Student: The target is a PadR family DNA-binding transcriptional regulator from Bacteroidota, possibly one domain of it: MSSSKLLKGSLATIVLRLLEENDRMYGYEITQKVKELTAGEFKITEGALYPTLHKLEAEGLLTTETQPVDGRVRKYYSLTKEGNAAARSKVTELEEFIISLQKVLNPKLGLG

The starting antibody Fv, numbered sequentially along each chain, is: VH: EVQLQQSGTVLARPGASVKMSCEASGYTYKDVQIHWVKQRPGQGLEWIGAIVPEDGVTSYIQKFKGKAKLTAVTSTTSVYMELSSLTNEDSAVYYCTLYNEDEGDEYWGQGTLVTVSA VL: EIVLTQSPVTLSVTPGDSVSLSCRASRDVGDMLHWFQQTSHESPRLLIKYADELASGIPSRFSGSGSGTDFTLSINSVETEDFGMYFCQQDGGSAVTFGGGTKLEIK

Computed backbone of the complex, before any changes:
């Protein structure tokens, strides 16, 4: 069973957080970083990732740059000033949601 | 449905130039790249370079800088590769491929045979 | 430059056999190793992307495994249309490179 379906609703926040911590990244690099950070528990397909990247770019939160790389061309994503602000806000919102969800699933945890 | 159609067989003399075409259909031109690959008879595959049709950005492997030139015609989904100063070593089948970064899938054209002979 | 070494060079089998083809990279390429099939007189087609992901439209008898430097393409119960050349390709290092190929032929 893939955990990627569970992550789909939070993918924008994950992308913003990764780009906040890394100067720029291309799409495959983002999928691999999530896999690395979760020890393979979460896998994000390019088919789920790209619509999210496009939406964030259209909202002015990401900017893109294409660069030739030794016979290849890669499209890199990075945060705009607005994207940096959104990253901090959305990460906080997601963290608060996770804490609330943990209280529902494990009432004895008492996370505050 | 993604389809790539390449131009027909070329017979050329040493020292000449050849220009071949690759027309892709069944996709939007945004967020795609066209890659070019060489295959000499009885040998493996060799990467040449890439072009982004949307903005015309190109990249070549060092061996093909100055040998191959990639160009694109926007809105028509047509891409061209020109090979210059032909030698016998340029006799090969040349493939174009369409790469969709969204899925990592790659679709190949049928190839263009180039034969260089005196 | 990353060299990909494929083995065996030729593999002769009977339809119905299960086989494994090897690709070894000279340096770590992570999961950025792809497999292509080229049957007689046709262009190559993508079989496996990112070491173990089946490409669109490819039958499930094909599978890939490996990471880093050692990679395997497996074909469970070879069918007559599977005979031809198999190439690995890496795009994890500097320039994109291909292996020399493995010929799968009928015994």

Tutor: Every structure here, and every gain, loss or lack of change in binding, is a computational estimate rather than a measurement.

Student: What happens with heavy-chain Asp31 to Glu, Glu101 to Thr and Asp102 to Ser?

Tutor: Predicted binding is greatly reduced, and no reliable pose emerges. In the starting design, Asp31 in CDR-H1 forms a salt bridge with target Lys75. In CDR-H3, Asp102 lies against target Tyr50, while Glu101 only grazes the surface. Lengthening one acid and removing two others may upset the pairing near Lys75, but the mutations cannot be separated.

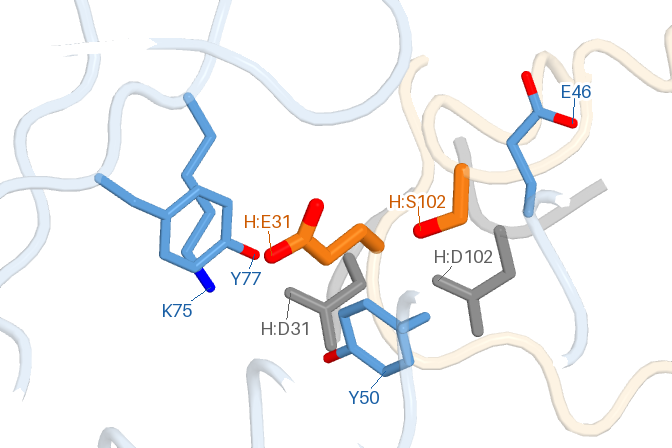
Heavy-chain Asp102 to Ser and Asp31 to Glu, overlaid on the earlier pose near target Tyr50 and Lys75, with old side chains gray, new ones orange and target residues blue. These views use one predicted model apiece and draw its polar contacts as dashes; the text follows the consensus of the predictions, so the two can differ.

Student: And heavy-chain Ser59 to Phe with light-chain Tyr50 to Leu?

Tutor: This variant is predicted to destabilize the complex severely, leaving its pose uncertain. Ser59 in CDR-H2 nestles against the target's Pro68 to Arg72 turn and hydrogen-bonds to its backbone. Phenylalanine is bulky and lacks that hydroxyl. Leucine also removes the CDR-L2 ring that rests on target Tyr28.

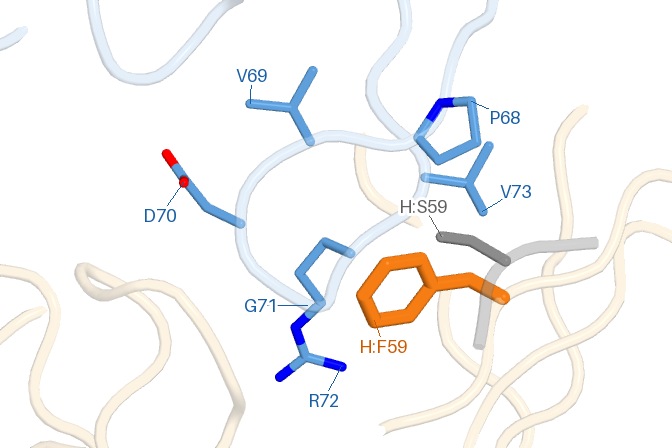
Heavy-chain Ser59 to Phe beside target Pro68 through Val73.

Student: What about heavy-chain Ala50 to Leu and light-chain Val96 to Ala?

Tutor: Predicted binding is sharply reduced, with no dependable pose. Ala50 in CDR-H2 and Val96 in CDR-L3 both touch target Arg72. Enlarging one and shrinking the other probably distorts the space that holds this arginine.

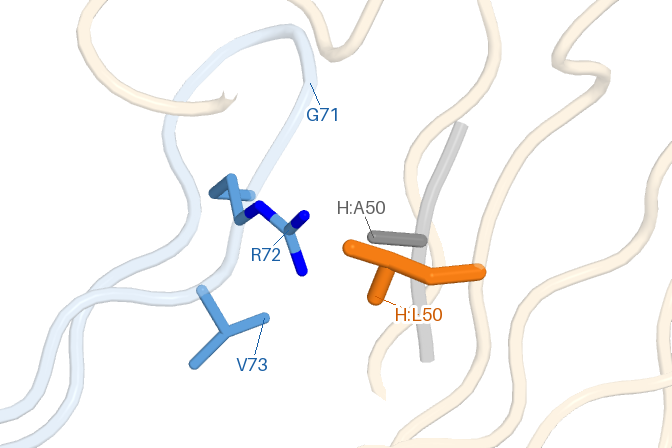
Heavy-chain Ala50 to Leu near target Gly71, Arg72 and Val73.

Student: How does heavy-chain Glu103 to Leu fare, with light-chain Met32 to Glu and Gly93 to Glu?

Tutor: They are predicted to stabilize the complex, and this variant becomes the template. Glu32 in CDR-L1 keeps methionine's contact with target Tyr28. Neither Leu103 nor Glu93 makes a lasting contact, and position 93 loses a backbone hydrogen bond to target Arg72. Removing Glu103 may relieve repulsion near target Glu46, which gains a hydrogen bond from heavy-chain Tyr99.

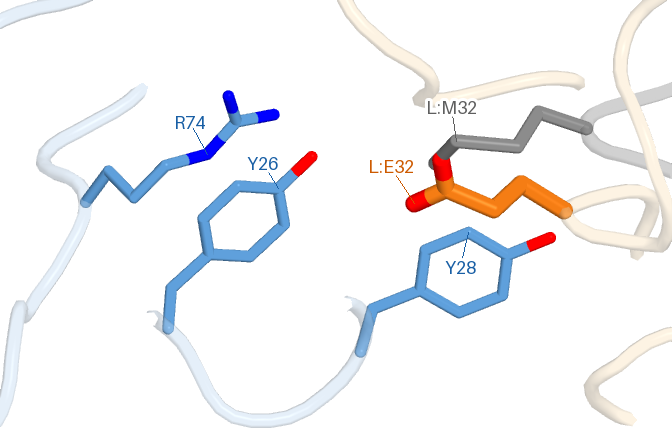
Light-chain Met32 to Glu beside target Tyr26, Tyr28 and Arg74.

Student: What do heavy-chain Ala50 to Pro and Ser59 to Pro do?

Tutor: Predicted binding is heavily reduced, and the pose is unresolved. Both template residues hydrogen-bond to the backbone of the target's turn, Ala50 through its own backbone. Proline has no amide hydrogen or hydroxyl and restricts the chain's shape, which could disrupt that pairing.

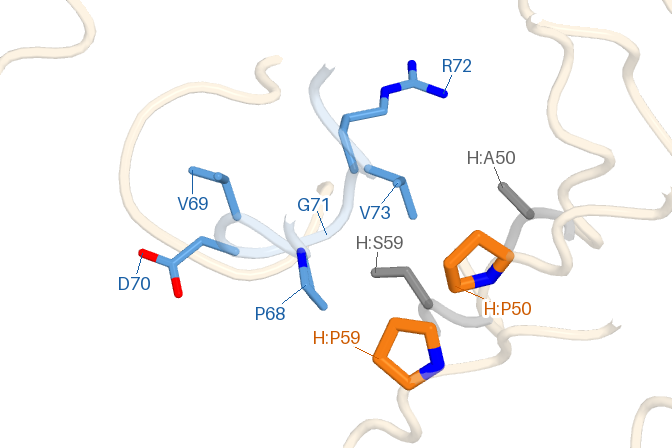
Heavy-chain Ser59 to Pro and Ala50 to Pro beside target Pro68 through Val73.

Student: And heavy-chain Ser59 to Leu with light-chain Gly92 to Tyr?

Tutor: The pair is predicted to destabilize the complex greatly, without a trustworthy pose. Leucine cannot supply serine's side-chain hydrogen bonds. Gly92 in CDR-L3 only skims target Arg72 and Arg74, but there may be no room for a ring there.

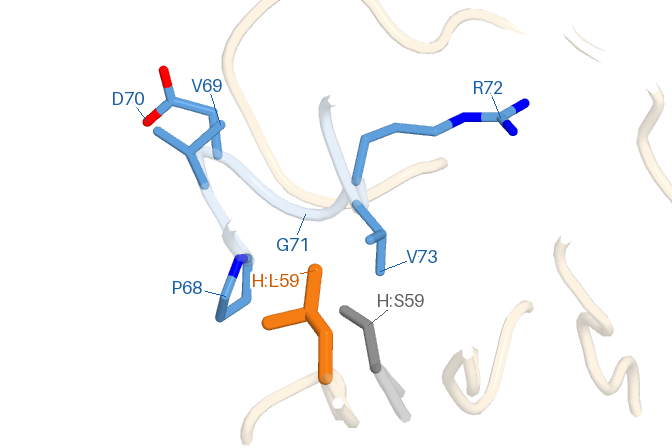
Heavy-chain Ser59 to Leu against target Pro68 through Val73.

Student: What follows from heavy-chain Glu101 to Ser and Asp102 to Gln, plus light-chain Asp31 to Ser?

Tutor: Predicted binding is essentially unchanged, so the template stays. Both heavy-chain hydrogen bonds to target His54 disappear, but Gln102 takes over from Glu101 against target Tyr50. Ser31 in CDR-L1 still touches target Tyr28, and light-chain Glu32 gains a hydrogen bond to target Tyr26. Gains and losses seem to balance.

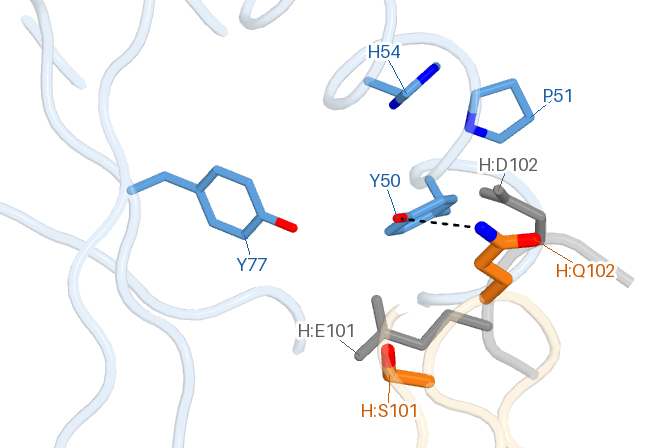
Heavy-chain Asp102 to Gln and Glu101 to Ser near target Tyr50 and His54.

Student: How about heavy-chain Gln33 to Ser and light-chain Glu53 to Asp?

Tutor: Predicted binding is much reduced, with no convincing pose. Gln33 in CDR-H1 rests on target Val73 and hydrogen-bonds to its backbone, which serine may be too short to reach. In CDR-L2, aspartate shortens the side chain touching target Thr45 while keeping a negative charge near target Glu46.

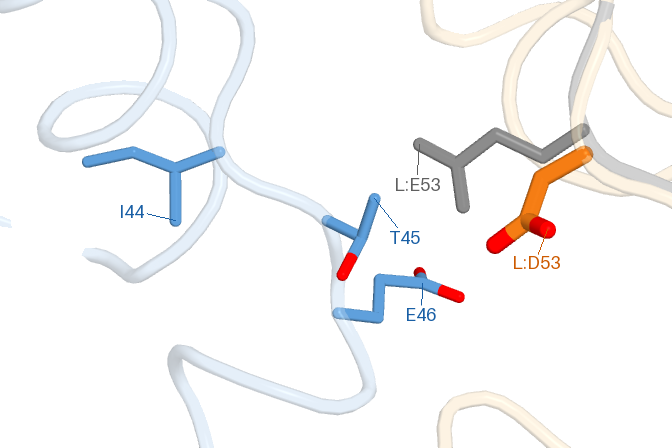
Light-chain Glu53 to Asp near target Ile44, Thr45 and Glu46.

Student: And heavy-chain Glu101 to Pro with light-chain Gly30 to Asn?

Tutor: Predicted binding is improved, making this the new template. Position 101 gives up target Tyr50 and His54 to lie against target Lys75, and proline may also stiffen CDR-H3. In CDR-L1, where glycine hardly reached target Tyr28, the asparagine hydrogen-bonds to target Tyr28 and Gln32. Either mutation could account for the gain.

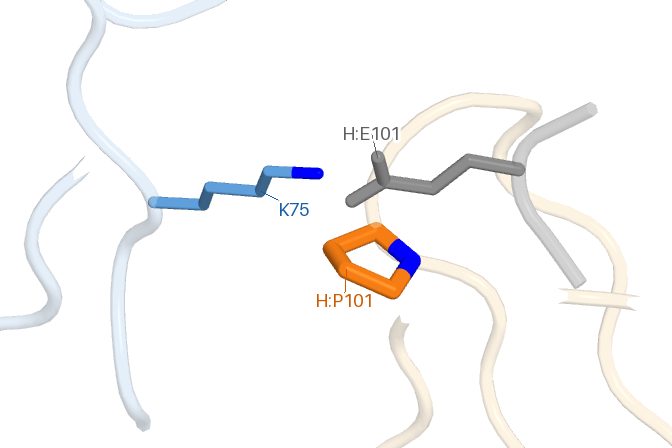
Heavy-chain Glu101 to Pro near target Lys75, with the earlier binder overlaid on the new pose.

Student: What about heavy-chain Ser59 to Gly and light-chain Gly92 to Ala?

Tutor: These are predicted to destabilize the complex. Gly59 loses serine's hydrogen bonds and only brushes the target's turn, while Ala92 loses glycine's backbone bond to target Arg72. New contacts, including a salt bridge from light-chain Asp91 to that arginine, do not compensate. Smallness alone seems insufficient at position 59.

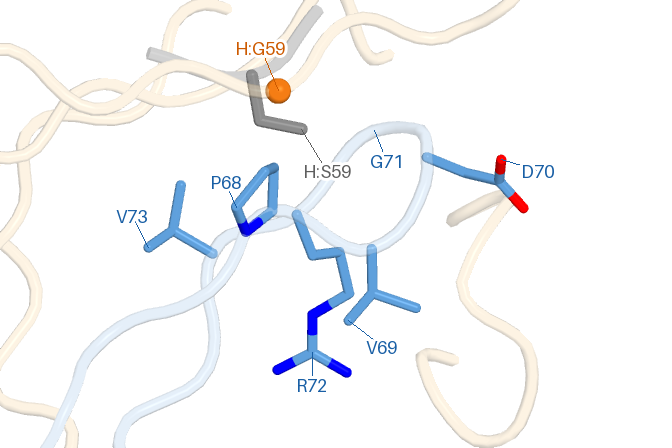
Heavy-chain Ser59 to Gly beside target Pro68 through Val73.

Student: What happens with heavy-chain Leu103 to Ile and light-chain Gly92 to Leu?

Tutor: Predicted binding is strongly reduced. In the current template Leu103 lies against target Tyr50, a contact isoleucine does not hold. Leu92 keeps the backbone bond to target Arg72, but light-chain Asn30 and Tyr50 lose hydrogen bonds to target Tyr28 and Glu46, respectively. The contacts do not fully explain so large a drop.

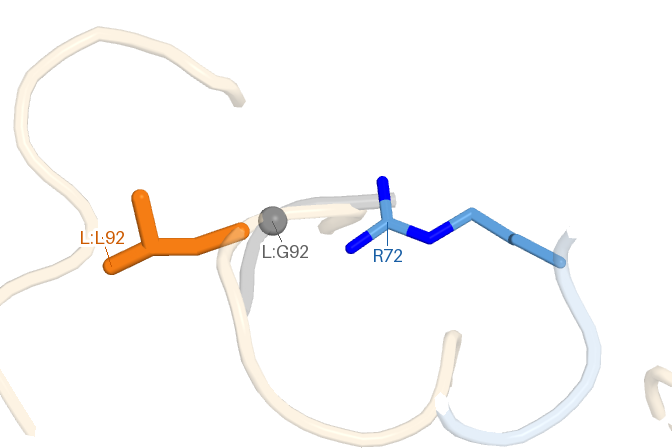
Light-chain Gly92 to Leu beside target Arg72.

Student: And heavy-chain Val57 to Leu with light-chain Glu32 to Leu?

Tutor: The variant is predicted to destabilize the complex. Leu57 in CDR-H2 keeps target Pro68 but trades target Val73 for Thr66, and heavy-chain Ala50 loses its hold on the turn. Leu32 still touches target Tyr28, though it cannot offer polar bonds to the nearby target Tyr26 and Arg74.

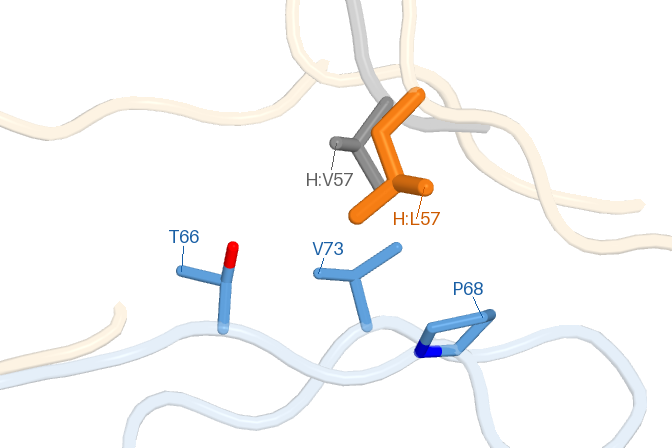
Heavy-chain Val57 to Leu near target Thr66, Pro68 and Val73.

Student: How do heavy-chain Asp102 to Val and light-chain Glu53 to Ser fare?

Tutor: Predicted binding is reduced, and the pose shifts. The template's Asp102 forms a salt bridge with target Lys75 and a hydrogen bond with target Tyr77. Valine loses both and settles against target Leu49, Tyr50 and Leu53. Ser53 leaves target Thr45 to bond with target Lys35. Heavy-chain Trp47 and Ala50 come away from target Arg72, which may outweigh the new hydrophobic contacts.

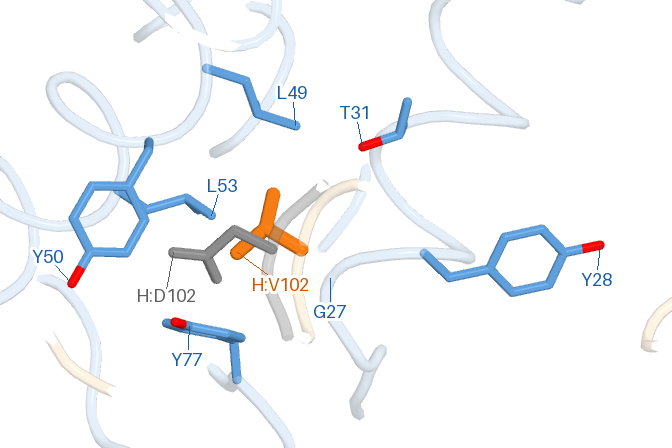
Heavy-chain Asp102 to Val near target Leu49, Tyr50 and Leu53, with the earlier binder overlaid on the new pose.

Student: What about heavy-chain Ala50 to Gln, with light-chain Asn30 to Met and Asp31 to Arg?

Tutor: Together they are predicted to destabilize the complex severely, and no pose is credible. Glutamine may crowd target Arg72. The light-chain mutations replace short residues that hydrogen-bond to target Tyr28 with long ones that may not fit.

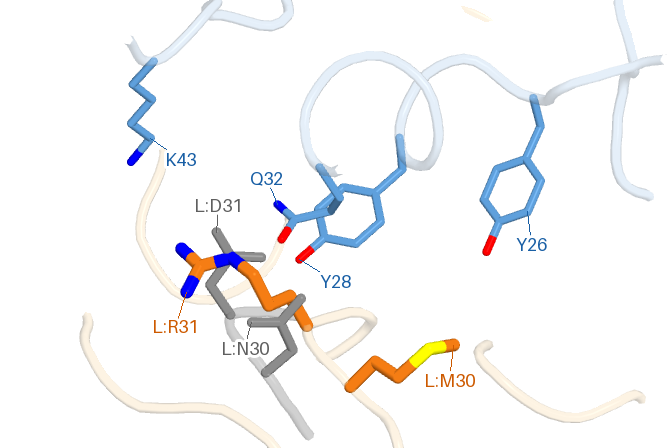
Light-chain Asp31 to Arg and Asn30 to Met near target Tyr28 and Gln32.

Student: And light-chain Asp31 to Gly with Glu53 to Arg?

Tutor: Predicted binding is improved, and this variant takes over as the template. Glu53 touched target Thr45, whereas arginine lies on target Tyr28, hydrogen-bonds to target Thr31 and Gln32, and forms a salt bridge with target Glu46. Gly31 nearly lets go of Tyr28, and light-chain Asn30 loses hydrogen bonds. The charge reversal is the likelier source of the gain, though it is never tested alone.

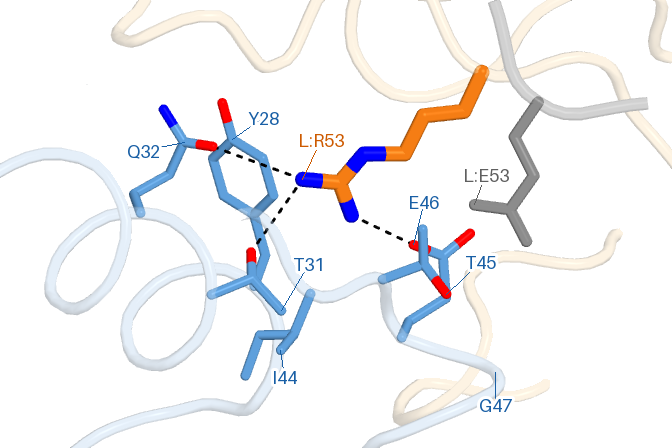
Light-chain Glu53 to Arg among target Tyr28, Thr31, Gln32 and Glu46.

Student: What about heavy-chain Val57 to Ile, with light-chain Ser94 to Gly and Ala95 to Pro?

Tutor: Predicted binding is about the same, so the template is kept. Isoleucine touches target Pro68 as valine does. In CDR-L3, previously faint contacts become a backbone bond from Gly94 to target Arg72 and a contact between Pro95 and target Asp70. Heavy-chain Ala50 loses touch with Arg72, perhaps offsetting these.

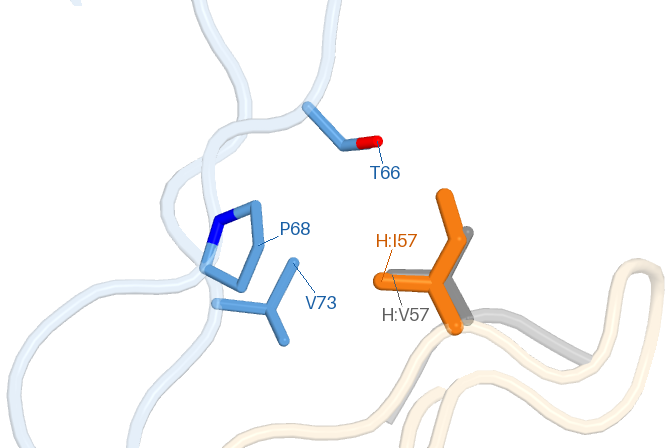
Heavy-chain Val57 to Ile near target Thr66, Pro68 and Val73.

Student: Which design is best overall?

Tutor: The standing template, with heavy-chain Pro101 and Leu103 and light-chain Asn30, Gly31, Glu32, Arg53 and Glu93. Its predicted binding is greatly improved over the start, and its interface is modelled with confidence. Its sequence is: VH: EVQLQQSGTVLARPGASVKMSCEASGYTYKDVQIHWVKQRPGQGLEWIGAIVPEDGVTSYIQKFKGKAKLTAVTSTTSVYMELSSLTNEDSAVYYCTLYNPDLGDEYWGQGTLVTVSA VL: EIVLTQSPVTLSVTPGDSVSLSCRASRDVNGELHWFQQTSHESPRLLIKYADRLASGIPSRFSGSGSGTDFTLSINSVETEDFGMYFCQQDGESAVTFGGGTKLEIK

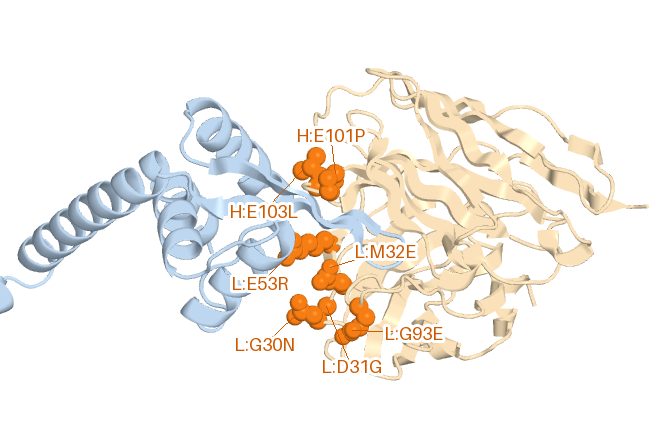
The whole final complex, with the target pale blue, the binder pale orange and side chains that differ from the start as orange spheres.

Student: So what does this target want from a binder?

Tutor: The predictions favor a close fit around target Pro68 through Val73. Heavy-chain Ser59 and Gln33 supply hydrogen bonds to its backbone, with heavy-chain Trp47 alongside and Val or Ile at heavy-chain 57. Small heavy-chain Ala50 and light-chain Val96 flank target Arg72.

They also favor complementary charges: heavy-chain Asp31 and Asp102 at target Lys75, light-chain Glu32 at target Arg74, and light-chain Arg53 at target Glu46. Heavy-chain Pro101 and Leu103 provide nonpolar contact with target Lys75 and Tyr50, respectively, and light-chain Tyr50 rests a ring on target Tyr28.

They argue against bulk or proline at heavy-chain 50 and 59, losing the hydroxyl at 59, replacing light-chain Gly92, and placing acids near target Glu46. Since every variant combines mutations, each single-position preference remains an inference.